The target was the Piso0_000653 protein from Debaryomycetaceae.

Target sequence: MKVKFVSIISRDDKPLYIQAFDLDQAEFNDPKNANKFLQYNFLSHMALDILASPISLQIREQQDSTEDNEGVILLFIQEGVTVYGYETSTALKLVIGLGRDDEESRKQENDDKSGNTGNIKAERDGVKRIKDIFMQIHKCYIKAICNPFSNFDDENQGSEEMLQNERFDHNIKRIVNEWNAR

Starting minibinder sequence: HMSKKEEKKAAKKILRYLDEMLPITKSKSKKYFIKAAKKILKKFPNEDIIKSTKKIINYFLNQ

Folding the sequences together gives this model.
Amino acid sequence: MKVKFVSIISRDDKPLYIQAFDLDQAEFNDPKNANKFLQYNFLSHMALDILASPISLQIREQQDSTEDNEGVILLFIQEGVTVYGYETSTALKLVIGLGRDDEESRKQENDDKSGNTGNIKAERDGVKRIKDIFMQIHKCYIKAICNPFSNFDDENQGSEEMLQNERFDHNIKRIVNEWNAR
Amino acid sequence: HMSKKEEKKAAKKILRYLDEMLPITKSKSKKYFIKAAKKILKKFPNEDIIKSTKKIINYFLNQ
Repeated sequence: MKVKFVSIISRDDKPLYIQAFDLDQAEFNDPKNANKFLQYNFLSHMALDILASPISLQIREQQDSTEDNEGVILLFIQEGVTVYGYETSTALKLVIGLGRDDEESRKQENDDKSGNTGNIKAERDGVKRIKDIFMQIHKCYIKAICNPFSNFDDENQGSEEMLQNERFDHNIKRIVNEWNAR
Repeated sequence: HMSKKEEKKAAKKILRYLDEMLPITKSKSKKYFIKAAKKILKKFPNEDIIKSTKKIINYFLNQ
């Protein structure tokens, strides 16, 4: 499983950041990459619809009986992308889309058939891995908005303009690339 | 399969619809999508992007 996209949405449901990590890195826009980015924008909107709904609160309440999966919600699976959400205590919404290439899918299918999906340790390690990337993205966000040299102003732009810069994007890309390499 | 002429015609129709939607849309997330879709569709008015945009518009209308 590899991260395909990351999205960050404010507490007032404003999109702050979206980036895709399975696009051609040849530094030119093409229609296939543009279409993927459009689709990831839509998946992020669908994720917001669920995270802002009463259903997400019920799911989180059921999860709070276990320490290991605090706040991480599997939202849906669509078009080969598994979408997870995480809402922080300040109502910031984090969204990641996970997917596989063909070779990963073939190898994992064999492991799943062998019954490894019932292994409690492997399941807990999978959940911890997903929570870890949410925590790293959240820390990256906090560093960006708490920078004392930033002009953070809710009336004009707030943290949204701070997240539309190459430094923040580079840091998210680093987090995702390290996670995808593991 | 759409021809390039059919693609241009369909893209223009969708762009006009998105222009009419934008000022009456209250949701910040929907506004963001409309703006992104307009930018992409102006640059790449091809069948795949037209189909994706129509599908999402239909989702918005059925909420």

None of these binders was made or assayed, so every structure and effect on binding described here is a computed prediction.

## Trial 1: K55→R

With the starting design as the reference, K55→R in the binder's third helix ranked far lower. K55 had formed a salt bridge with target E79, but the variant could not be placed reliably on the target. Arginine keeps the positive charge, so its bulkier, flat end may have been the difficulty.

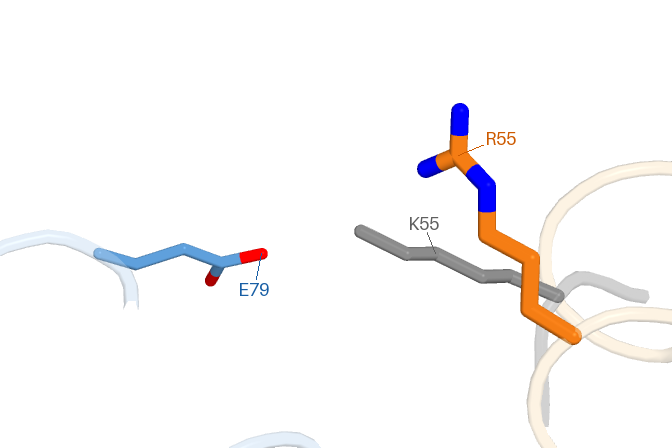
K55→R beside target E79, laid onto the earlier design's pose, with the old side chain gray, the new one orange and target residues blue. Throughout, dashed lines are the polar contacts of just the one model drawn; the text counts only contacts that most of the models share.

## Trial 2: F44→M

F44→M, in a binder loop, ranked far lower than the reference. The ring had rested against target N29, D30, P31 and A34, whereas methionine left the binding mode uncertain. This patch probably favors a broad, rigid surface over a flexible chain.

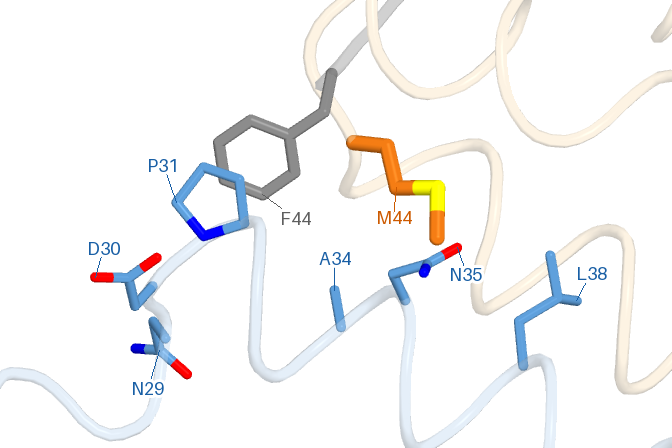
F44→M near target N29, D30, P31, A34, N35 and L38.

## Trial 3: F60→L

The ranking hardly moved with F60→L in the third helix. Phenylalanine had lain against target H45, which leucine only grazed. Binder F33 shifted its contact from target L38 to H45, perhaps compensating. F60 was retained.

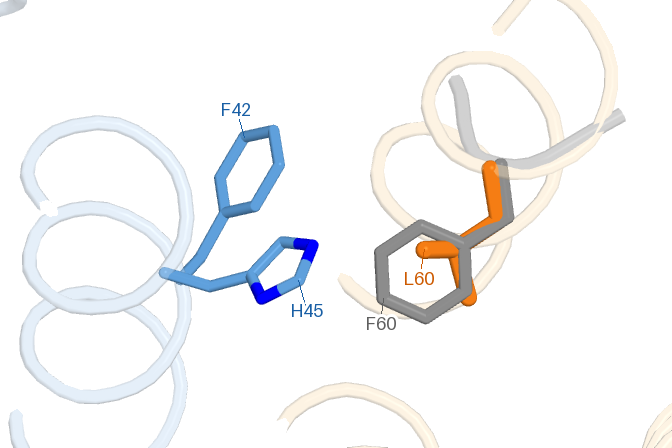
F60→L with target F42 and H45.

## Trial 4: Y32→L

In the second helix, Y32→L ranked lower. Tyrosine had covered target P15 and I18, while the shorter leucine reached only P15. Binder K28 also lost its salt bridge to target D12 and sat near the like-charged target K14. Either change could have outweighed the contacts gained elsewhere.

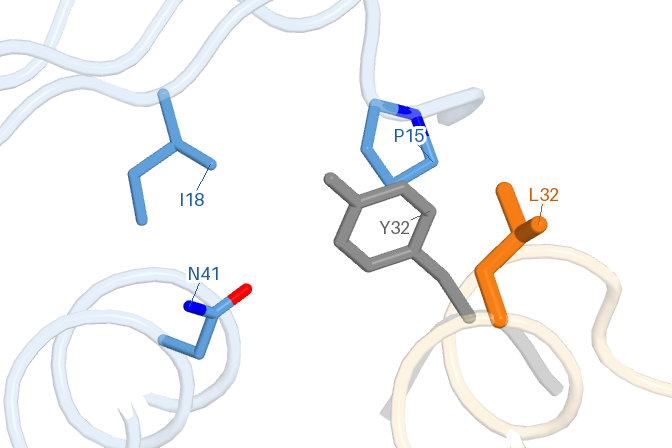
Y32→L with target P15, I18 and N41.

## Trial 5: S52→T

S52→T, in the third helix, ranked higher and became the reference. Threonine preserved serine's hydrogen bond to target N35 and added contact with target L38. Its extra methyl group likely supplied nonpolar packing without sacrificing the hydroxyl.

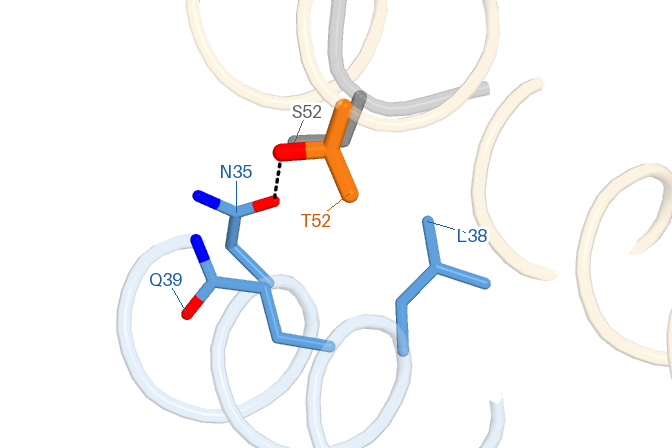
S52→T with target N35, L38 and Q39.

## Trial 6: A37→S

A37→S in the second helix ranked level with the reference and was not kept. Both residues merely brushed target L38, whose nonpolar side chain offers a hydroxyl no partner.

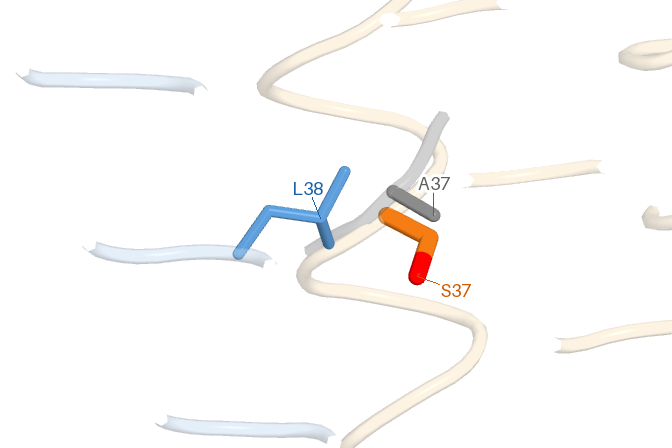
A37→S beside target L38.

## Trial 7: K55→H

The K55→H variant ranked lower. Histidine, shorter and mostly uncharged, traded the salt bridge with target E79 for a marginal contact, and the bridge between binder K28 and target D12 also disappeared. Losing these with nothing in exchange may explain the drop.

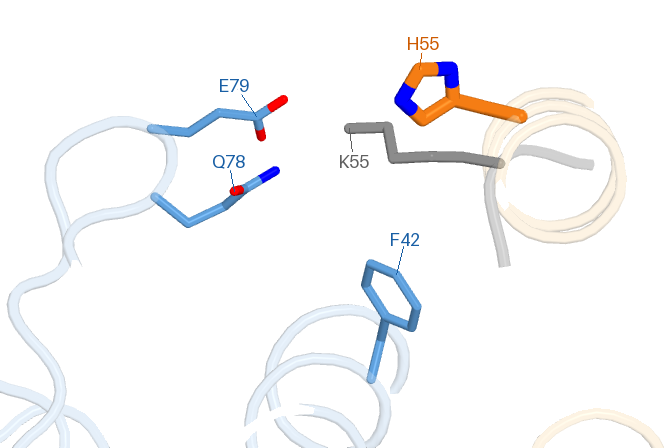
K55→H with target F42, Q78 and E79.

## Trial 8: K55→M

K55→M made no real difference to the ranking, so lysine stayed. Methionine gave up the bridge to target E79 but settled against target F42. Nonpolar contact could apparently replace the charge pair, and the slim, flexible shape shared by lysine and methionine may suit this site.

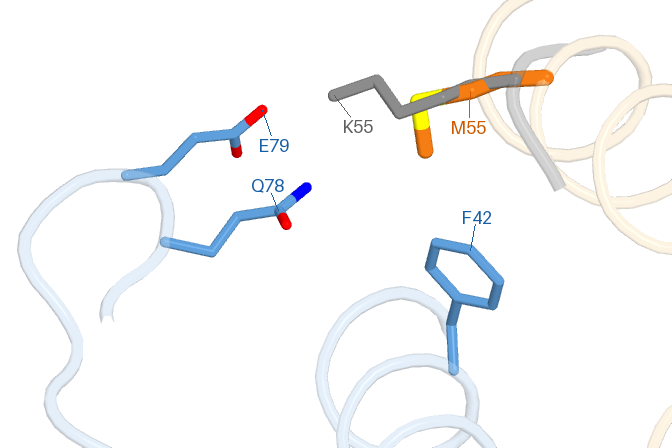
K55→M with target F42, Q78 and E79.

## Trial 9: S29→K

S29→K, in the second helix, ranked about the same and was set aside. Serine's hydrogen bond to target H45 gave way to contact with target L48 and a salt bridge with target D49. Among other shifts, binder K28 lost its hold on target D12 and K14, so gains and losses plausibly cancelled.

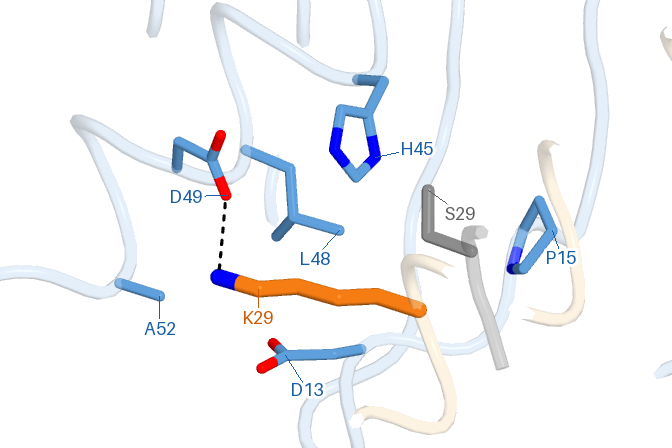
S29→K with target D13, P15, H45, L48, D49 and A52.

## Trial 10: K28→L

With K28→L in the second helix, the design ranked far lower. Lysine had paired with target D12 and leaned against target K14, but leucine yielded no dependable placement. A branched, nonpolar residue probably suits this charged loop poorly.

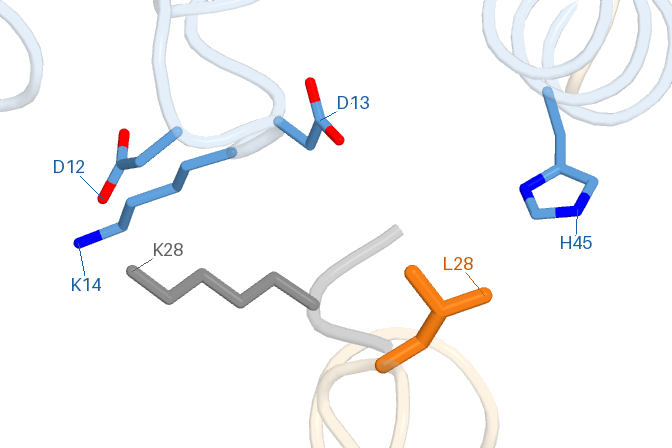
K28→L near target D12, D13, K14 and H45, laid onto the earlier design's pose.

## Trial 11: A36→L

A36→L in the second helix ranked higher, and the reference now carried both T52 and L36. Alanine had made no consistent target contact, whereas leucine reached target F28, F37, L38 and N41, apparently filling a vacant, largely hydrophobic space. Binder S29 also gained a backbone-to-backbone hydrogen bond with target D13, although binder K43 lost its hydrogen bond to target N29.

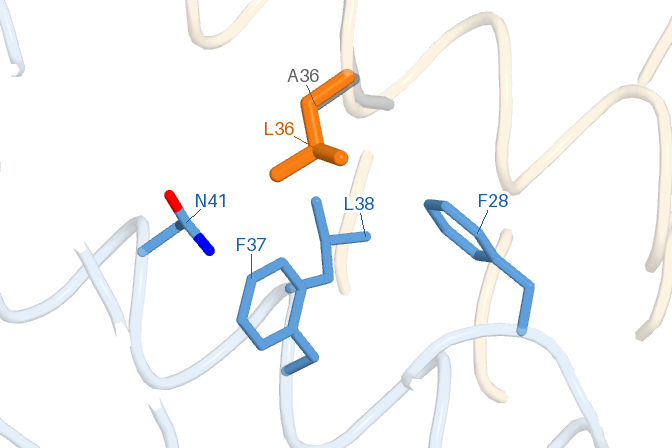
A36→L with target F28, F37, L38 and N41.

## Trial 12: F33→L

F33→L, also in the second helix, ranked higher and joined the reference. Phenylalanine had contacted target L38, N41 and F42. Leucine kept N41 and F42 and exchanged L38 for H45, while binder A37 met target L38 and binder T52 met target Q39. The smaller side chain may have let the helices seat more closely.

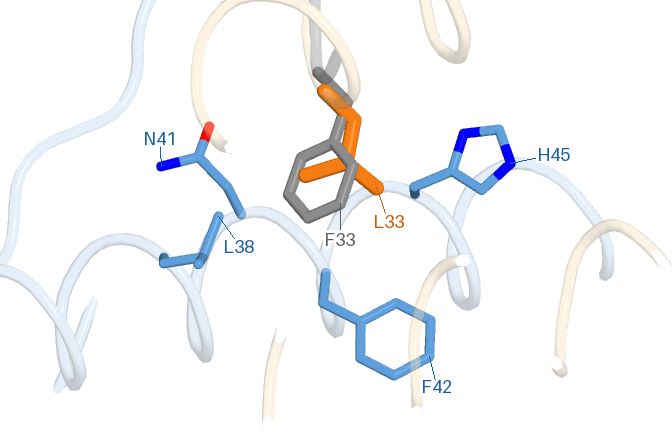
F33→L with target L38, N41, F42 and H45.

## Trial 13: K30→A

The rank was essentially unchanged by K30→A in the second helix, and lysine remained. Its long chain had lain along target H45, which alanine scarcely reached, suggesting that this contact contributed little.

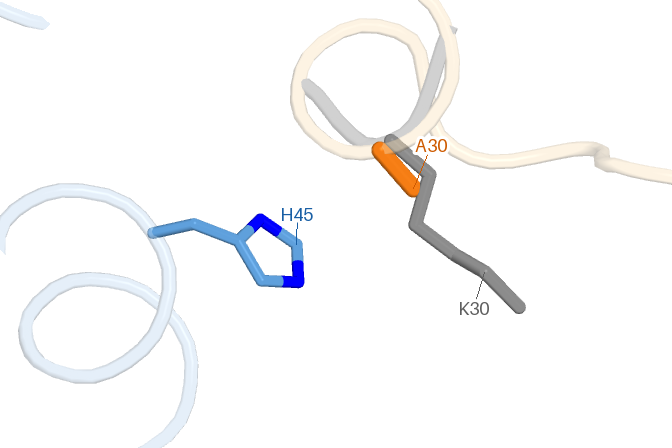
K30→A beside target H45.

## Trial 14: N46→G

N46→G, in a binder loop, ranked neither higher nor lower and was not adopted. Asparagine had only skimmed target P31, and glycine made no lasting contact, so there was probably little to lose.

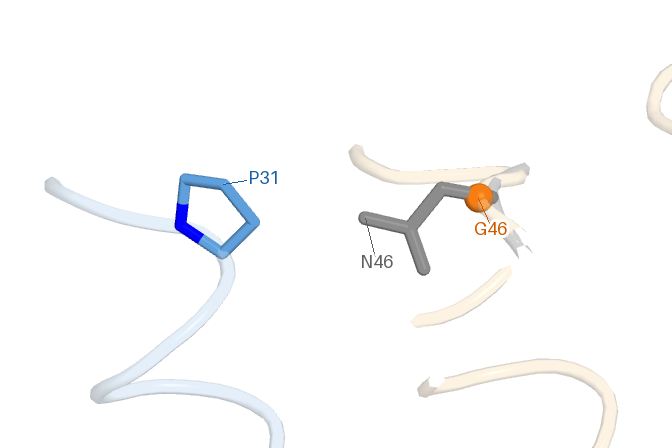
N46→G near target P31.

## Trial 15: F60→L

Repeated on the current reference, F60→L again ranked about the same and was not kept. This time leucine maintained the contact with target H45, though binder T52 lost touch with target Q39. An aromatic ring seemed dispensable here.

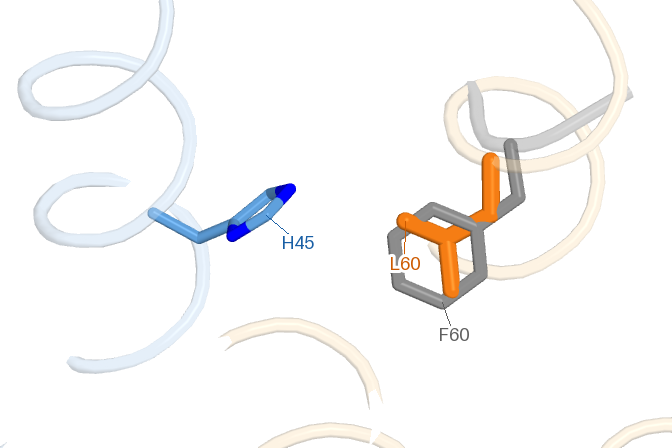
F60→L beside target H45.

## The design and the target's preferences

The best design came from trial 12 and combined S52→T, A36→L and F33→L. It ranked far higher than the start, with a confidently predicted interface.

Final sequence: HMSKKEEKKAAKKILRYLDEMLPITKSKSKKYLIKLAKKILKKFPNEDIIKTTKKIINYFLNQ

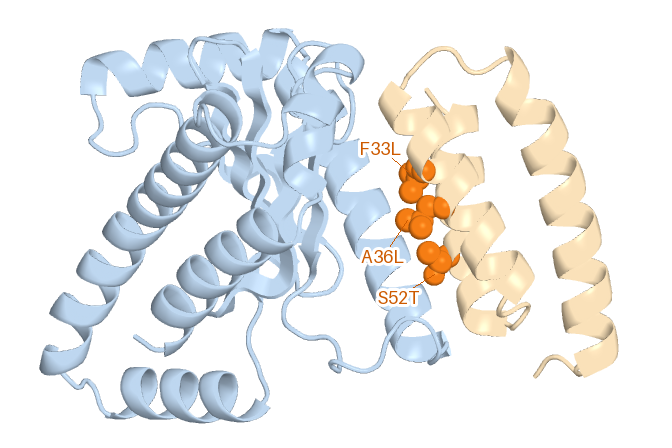
The final complex, with the target pale blue, the binder pale orange and side chains that differ from the start as orange spheres.

The predictions favor a binder that covers the target's helical surface from A34 to M46 with well-fitted nonpolar side chains. Leucine at binder position 36 fills the space by target F37 and L38, and with it present, leucine is preferred to phenylalanine at 33. Threonine at 52 combines a hydrogen bond to target N35 with packing against L38. Binder I40, I49, I56 and Y59 complete this face in the model, though they were never varied.

At the edges, the predictions favor aromatic rings at binder 44, against target N29 to A34, and at 32, near target P15. They also favor lysine at 28, facing target D12. Position 55 accepts lysine reaching target E79 or methionine meeting target F42. Binder positions 29, 30, 37, 46 and 60 tolerated the substitutions tried, without gain.

The substitutions to avoid, by these predictions, are methionine at 44, leucine at 28 or 32, and arginine or histidine at 55. Preserving charge or hydrophobicity alone did not guarantee that predicted binding would hold.